# Mutational analysis of a minibinder against a PIN domain protein

The target is a PIN domain protein, a member of a family best known for ribonuclease activity. Its binding site spans helix, strand and loop segments, and combines a charged helical face with exposed backbone and hydrophobic side chains.

Target sequence: MNKTKQRAYIDTSVTGGCEDEEFRSWSIQLFEEFRQGLKTAVVSNLTRREIEGAPESVKNILLSIPLTNIENVFLTEEAESLAQNYIDDRAVGARHITDAQHIAIASVERVDVLVSWNFRHIVNIDRIHAFNSVNLKLGYHMLEIRSPREVIHEKEV

Starting binder (90 residues): MRLKDMTAEQLLQKLVRFAKDPKVTAKEVTDTLNAFFKKINKDDADDIKAFVKANGDALKAVAEAGRKKFKKLGVDPYDLAPVELRLRQQ

Co-folded model of the target and the binder:
């Protein structure tokens, strides 16, 4: 019997966290869960674009996930429109449109959780409330937004 | 026929036709790619393998177009990454 896999949208910070001294252990464990198929990694063209500027070792971490455990999603016109609504409602400042776009893609695609280390603009209780207020006003479901530490099972923290 | 009503194979063949269509727009290509990946995102390993075996030439044509014609039209090359990754699975 197949369990329903959790669909976890990752931004670039999660992959980069595998080589960040502070975040490494949690990011590595999350990627192991993707590789084992315990979770589905939802990866957007936006995330792939951003990771192009990262070191080769970071790019290889994303490439290590079997294709059967990846769901490919896109920054569509609908997601761009939703991201602009986040900016217009001041959930995030206009110069952080890329953060808004990640949240918008995750919302449009109805992922189970958006996972990020971006505490300043994404994994922040006031920001989460603001993004979800816009989501509900426009007819989207509430989006769960968590850090990697909050979604993995193995790490004692 | 609306994109949402087409099969993955029909959408892939539409992309192949776009590769040769002198009038196609970036939006038409992007919309068709998005619809295509919505159809195949649920594939398991056996489904991916069977799809690539049955449609390898079409996937190669779309990947080549993505590096040349579609890129020239303004299609984001990272929209094509999942096509190229599937070809590497062979």

All structures and outcomes described here are computed predictions, plausible but not verified by measurement.

In the starting complex, binder helix 2 places Asn34 and Phe37 against target Phe74, pairs Lys27 with target Glu77, and hydrogen-bonds through Asn41 to the backbone of target Asn72. Ile48 in binder helix 3 rests on target Leu67 and Thr68. Binder helix 4 runs from Tyr78 and Asp79, at the target helix bearing Asn45, Arg48, Arg49 and Glu52, to Leu85 and Gln89, at target Leu67. Each step mutates the current lead, the best design so far, and is compared with it.

Step 1. If P82K is engineered into the starting binder, the target is predicted to find it a far looser partner. Binder Pro82, in helix 4, sits against target Asn72, whereas the lysine variant cannot be placed on the target with confidence. A long, charged side chain probably does not fit the space that the compact proline ring occupies. The starting design remains the current lead.

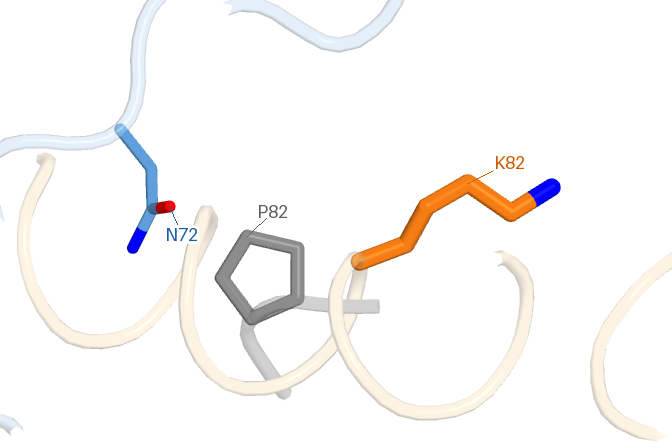
Binder mutation P82K beside target Asn72, with the old side chain in gray, the new one in orange and target residues in blue. These views use one predicted model apiece and draw its polar contacts as dashes; the text counts only contacts that most of the models share.

Step 2. If I48L and P82F are tested together, the variant should come out far behind the current lead. Beforehand, binder Ile48 touches target Leu67 and Thr68, and Pro82 touches target Asn72; afterwards, no reliable binding arrangement emerges. The mutations cannot be separated here, although step 1 suggests that bulk at position 82 is the problem. Neither is retained.

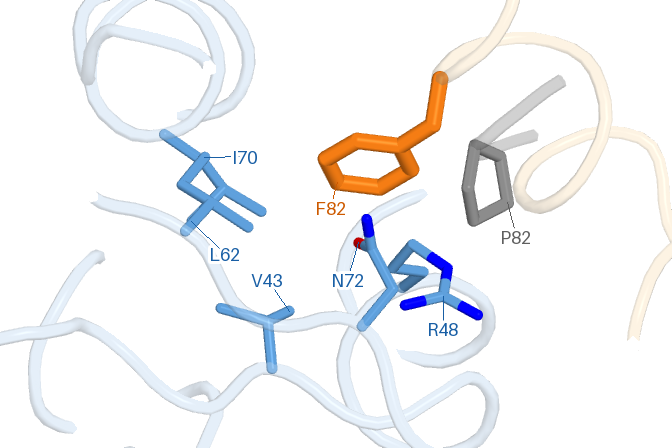
Binder mutation P82F among target Val43, Arg48, Leu62, Ile70 and Asn72.

Step 3. Swapped into the current lead, N34H boosts predicted binding. Both asparagine and histidine at this helix 2 position lie against target Phe74, but the imidazole ring plausibly offers a broader surface to an aromatic neighbour. Elsewhere, binder Tyr78 gains contact with target Asn45, while binder Leu85 eases away from target Leu67. N34H is carried forward.

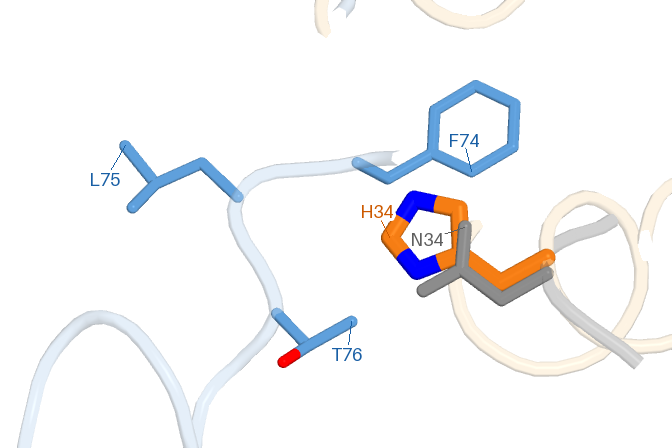
Binder mutation N34H with target Phe74, Leu75 and Thr76.

Step 4. The K38I variant is modelled to bind worse and is dropped. Binder Lys38, in helix 2, only grazes target Glu109, and isoleucine makes no persistent contact with the target. Binder Asn41 also loses its packing against target Asn72. Loss of a weak attraction between lysine and glutamate may contribute, but these small changes do not fully explain the result.

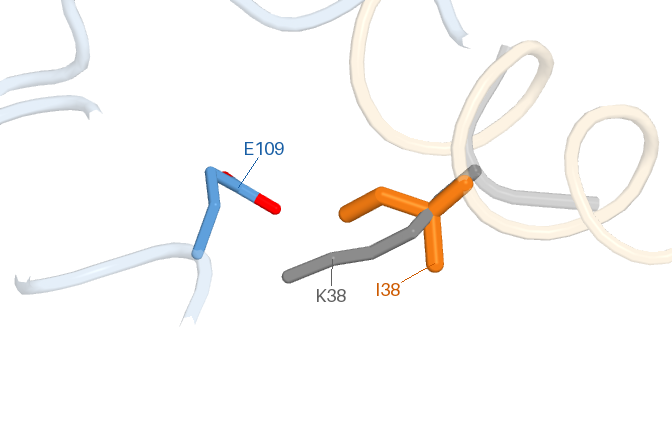
Binder mutation K38I with target Glu109.

Step 5. D79K is expected to weaken the complex greatly. Binder Asp79, in helix 4, hydrogen-bonds to target Asn45 and lies against target Phe74; with lysine, the position of the binder becomes uncertain. The lysine side chain cannot accept a hydrogen bond, and it probably brings positive charge toward an arginine-bearing target helix. Asp79 stays.

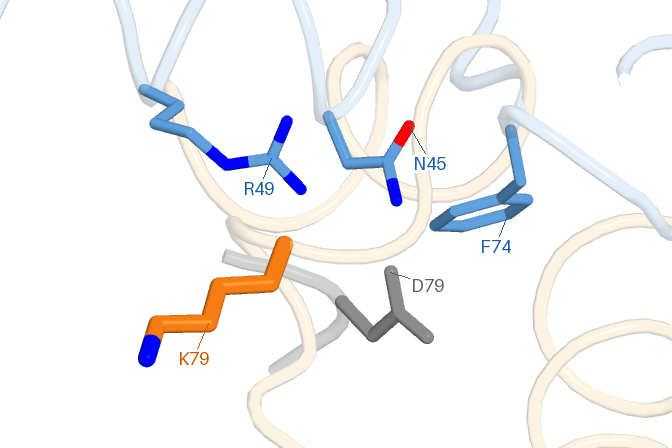
Binder mutation D79K, laid onto the earlier design's pose, with target Asn45, Arg49 and Phe74.

Step 6. Together, Y78K and A81E push predicted binding downward. In binder helix 4, Tyr78 spreads across target Asn45, Arg48, Arg49 and Glu52, and Lys78 keeps these neighbours while forming a salt bridge to Glu52. Binder Ala81 scarcely reaches target Arg48, whereas Glu81 pairs with it but sits close to the like charge of target Glu52. That repulsion, or the loss of the broad aromatic ring, may outweigh the new salt bridges. Both mutations are discarded.

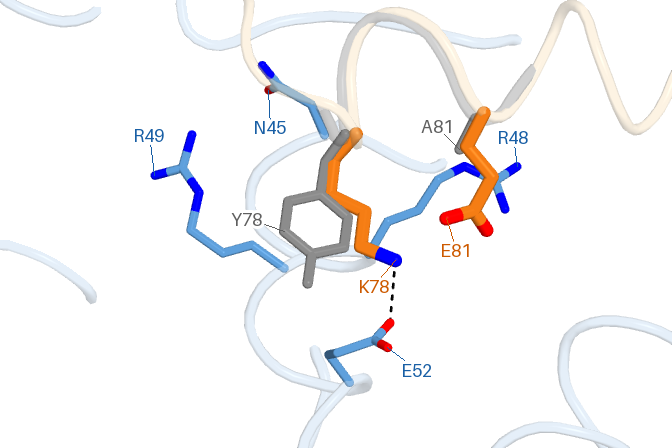
Binder mutations Y78K and A81E with target Asn45, Arg48, Arg49 and Glu52.

Step 7. If A61S and L85D are built into the binder, the target is predicted to find it an essentially unchanged partner. Position 61, in binder helix 3, has no lasting target contact with either side chain. In helix 4, Leu85 only brushes target Arg48, Leu63 and Leu67, while Asp85 forms a salt bridge to Arg48. Binder Gln89 also gains hydrogen bonds to the backbone of target Ile65 and Leu67. The cost of stripping water from these polar groups may cancel their benefit, and the current lead stands.

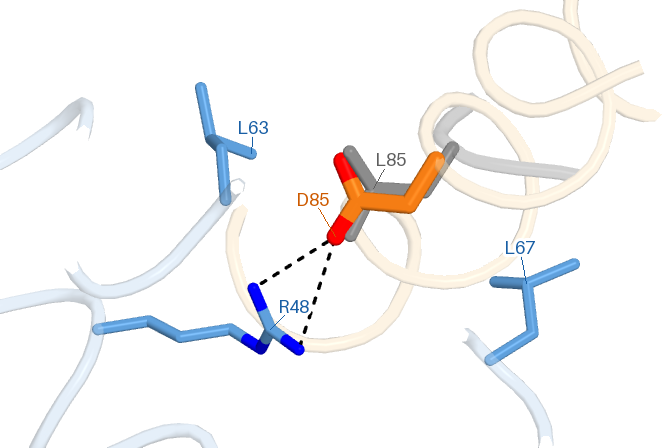
Binder mutation L85D with target Arg48, Leu63 and Leu67.

Step 8. If D79F is tested, it should fall far behind the current lead. Binder Asp79 engages target Asn45 and Phe74, but the phenylalanine variant settles into no dependable pose. Although an aromatic ring could in principle pair with target Phe74, this one is much larger than aspartate and, like lysine, cannot take over its role as a hydrogen-bond acceptor. The mutation is rejected.

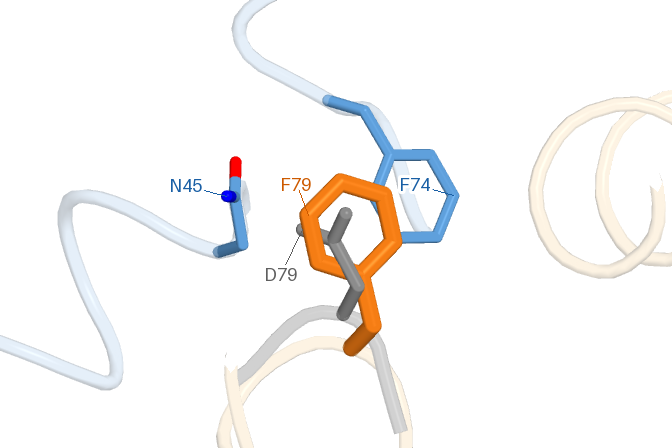
Binder mutation D79F with target Asn45 and Phe74.

Step 9. Introduced into the current lead, R86L strongly boosts predicted binding. Arginine and leucine at this helix 4 position both contact target Leu67, but leucine presumably suits that hydrophobic side chain better because it brings no charge needing solvation. Binder Leu85 regains its contact with target Leu67, and binder Phe37 now packs against target Asn72 in place of binder Asn41. R86L joins N34H in the current lead.

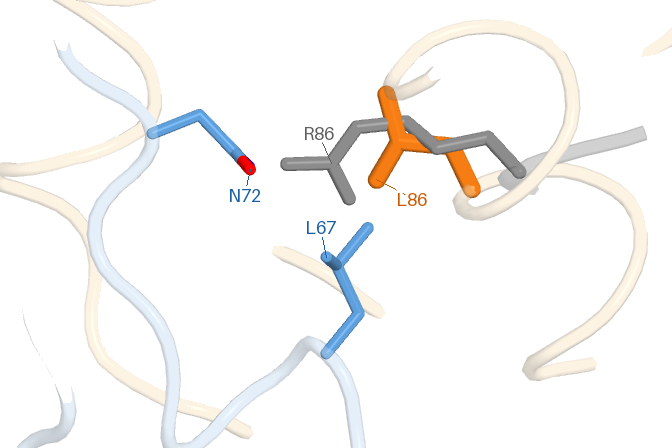
Binder mutation R86L with target Leu67 and Asn72.

Step 10. The variant carrying Y78I and L86K is computed to bind worse and is set aside. Binder Ile78 keeps only a glancing contact with target Arg48 out of the wide footprint of tyrosine, and Lys86 gives up the contact of leucine with target Leu67. The binder shifts, bringing its Thr30 and Leu33 onto target Phe74, while its Lys27 parts from target Glu77 and its Asp79 from target Asn45 and Phe74. Either mutation, or both, could be unseating helix 4.

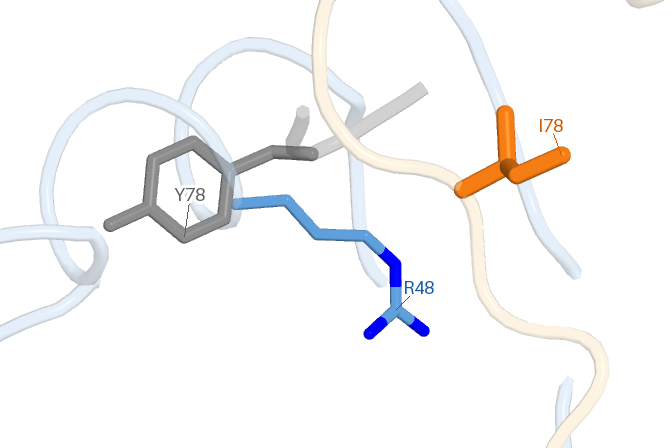
Binder mutation Y78I with target Arg48, the old binder laid onto the new pose.

Step 11. N41E is expected to weaken the complex severely. Binder Asn41, in helix 2, rests on target Glu71 and hydrogen-bonds to the backbone of target Asn72. Glutamate still touches Glu71, but loses the backbone bond and places negative charges side by side. A new salt bridge between binder Lys38 and target Glu109 apparently does not compensate, and Asn41 is kept.

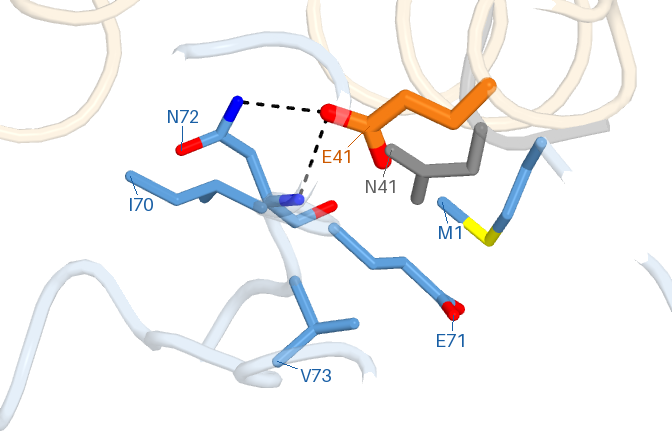
Binder mutation N41E with target Met1, Ile70, Glu71, Asn72 and Val73.

Step 12. D79L pushes predicted binding sharply downward. Leucine preserves the contact that binder Asp79 makes with target Phe74 but not its hydrogen bond to target Asn45, which bonds instead to binder Asp76. With lysine, phenylalanine and leucine all faring badly, position 79 appears to need a short, polar acceptor, and perhaps the negative charge as well. The current lead is unchanged.

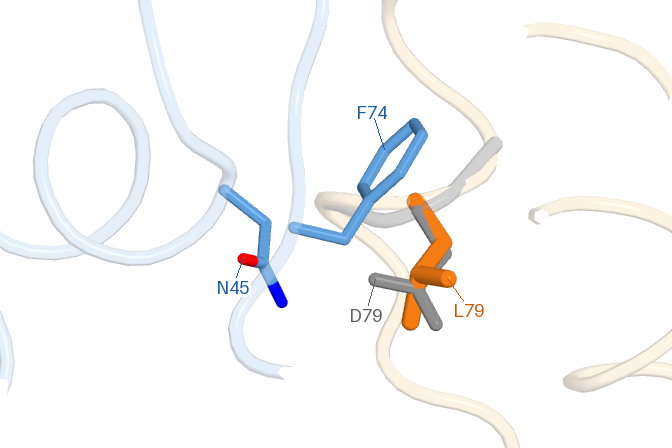
Binder mutation D79L with target Asn45 and Phe74.

Step 13. If D43F and I48L are engineered into the binder, the target is predicted to find it a tighter partner. Binder position 43 lies in a loop and has no sustained target contact before or after. In helix 3, Ile48 by now contacts only target Thr68, whereas Leu48 also reaches target Leu67, although binder Leu86 loses its contact there. The better reach of leucine is a plausible cause, but an indirect effect of D43F cannot be excluded. Both are carried forward, and the result points further to P82F as the liability in step 2.

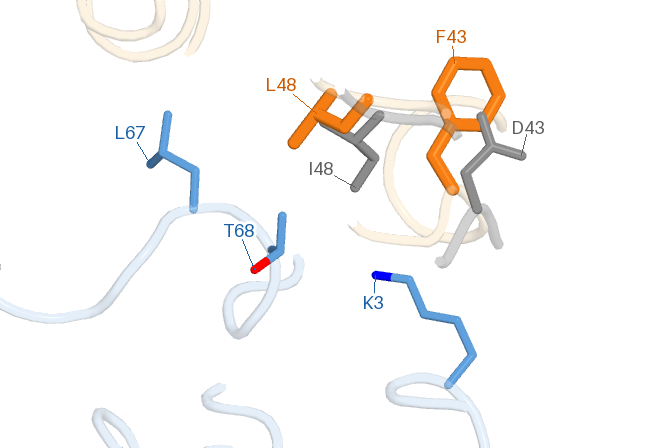
Binder mutations I48L and D43F with target Lys3, Leu67 and Thr68.

Step 14. If N41L is tested, it should finish far behind the current lead. Leucine, like binder Asn41, lies against target Glu71, but it cannot hydrogen-bond to the backbone of target Asn72. Binder Phe37 also leaves target Asn72, and binder Leu48 leaves target Leu67 and Thr68. Since neutral leucine and charged glutamate both fail, the missing backbone bond is the likeliest shared cause. Asn41 remains.

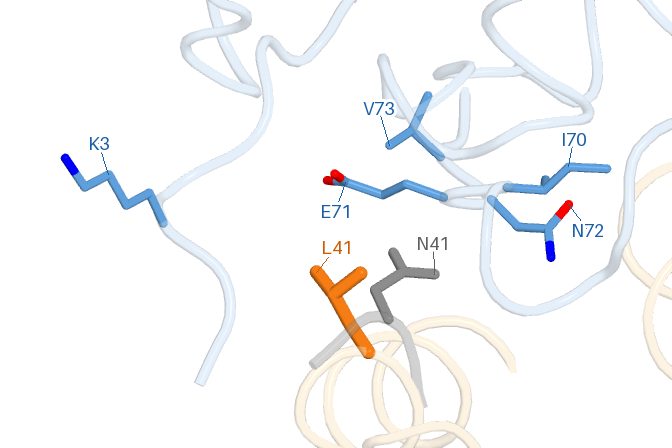
Binder mutation N41L with target Lys3, Ile70, Glu71, Asn72 and Val73.

Step 15. Swapped into the current lead on its own, L85D does not appreciably alter predicted binding. Binder Leu85 rests on target Leu67, and aspartate maintains that contact while adding a salt bridge to target Arg48. As in step 7, the position seems able to trade hydrophobic contact for charge pairing at little net cost. Leu85 is retained.

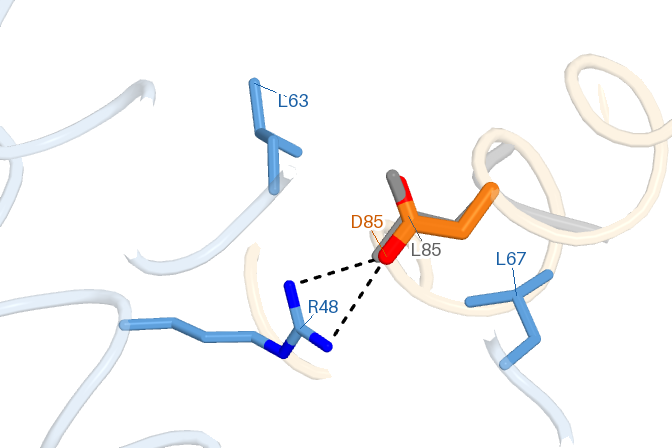
Binder mutation L85D beside target Arg48, Leu63 and Leu67.

Step 16. The K27H variant shows no clear gain or loss in modelled binding. Binder Lys27, in helix 2, forms a salt bridge with target Glu77, which the shorter histidine hardly reaches. The bridge therefore seems to contribute little, as is common for ion pairs that compete with water. The mutation is not adopted.

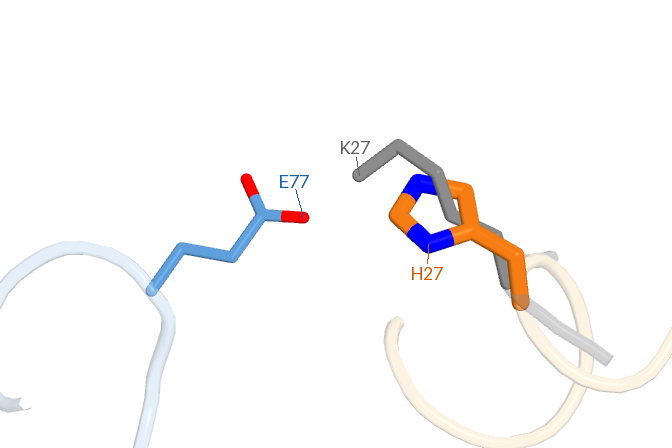
Binder mutation K27H with target Glu77.

Step 17. F37A is expected to strengthen the complex. Binder Phe37, in helix 2, contacts target Asn72 and Phe74, while alanine touches only Phe74. Binder Ala45 loses contact with target Thr68, but binder Asp76 and Tyr78 gain hydrogen bonds to target Asn45 and Glu52, respectively, and binder Ala81 closes onto target Arg48. Removing the bulky ring may let helix 4 and the loop before it settle more closely on the target. F37A is retained.

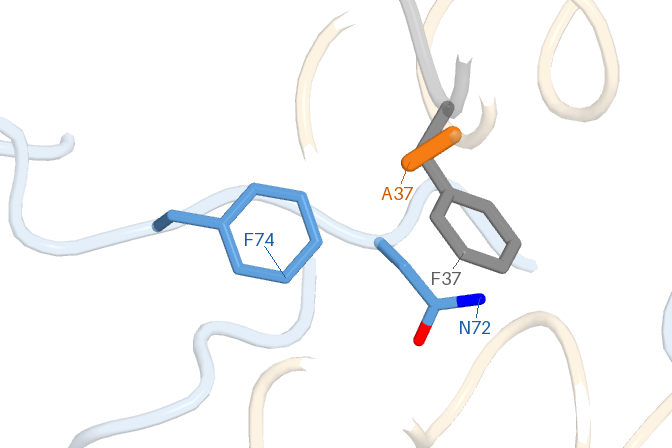
Binder mutation F37A with target Asn72 and Phe74.

The best design overall carries N34H, F37A, D43F, I48L and R86L. Its interface is modelled with confidence, and it is predicted to bind far better than the starting design.

Final binder: MRLKDMTAEQLLQKLVRFAKDPKVTAKEVTDTLHAFAKKINKFDADDLKAFVKANGDALKAVAEAGRKKFKKLGVDPYDLAPVELLLRQQ

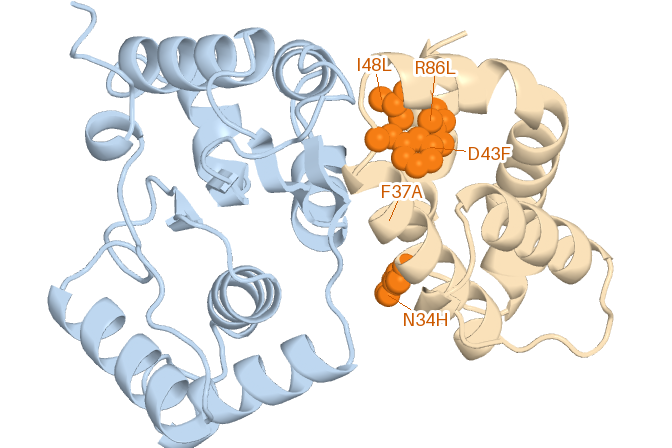
The final complex, with the target in pale blue, the binder in pale orange and the side chains that differ from the start as orange spheres.

Against this target, the predictions favor short polar anchors flanked by well-fitted hydrophobic contacts. The anchors are binder Asn41, bonded to the backbone of target Asn72, and binder Asp79, bonded to target Asn45. Around target Phe74, the preferred binder residues are histidine at 34, a small alanine at 37 and a compact proline at 82. Target Leu67 is best met by leucine at binder position 86, and probably at 48, although that gain appears only together with D43F. Binder Tyr78 covers the charged target helix and seems worth keeping, though it is never mutated alone. Binder positions 27 and 85 tolerate the alternatives tried.

The predictions disfavor replacing either anchor, placing a large side chain at binder position 82, and exchanging binder Lys38 for isoleucine. They also give no support for pursuing extra salt bridges, since no variant that gains one improves on the design it is made from.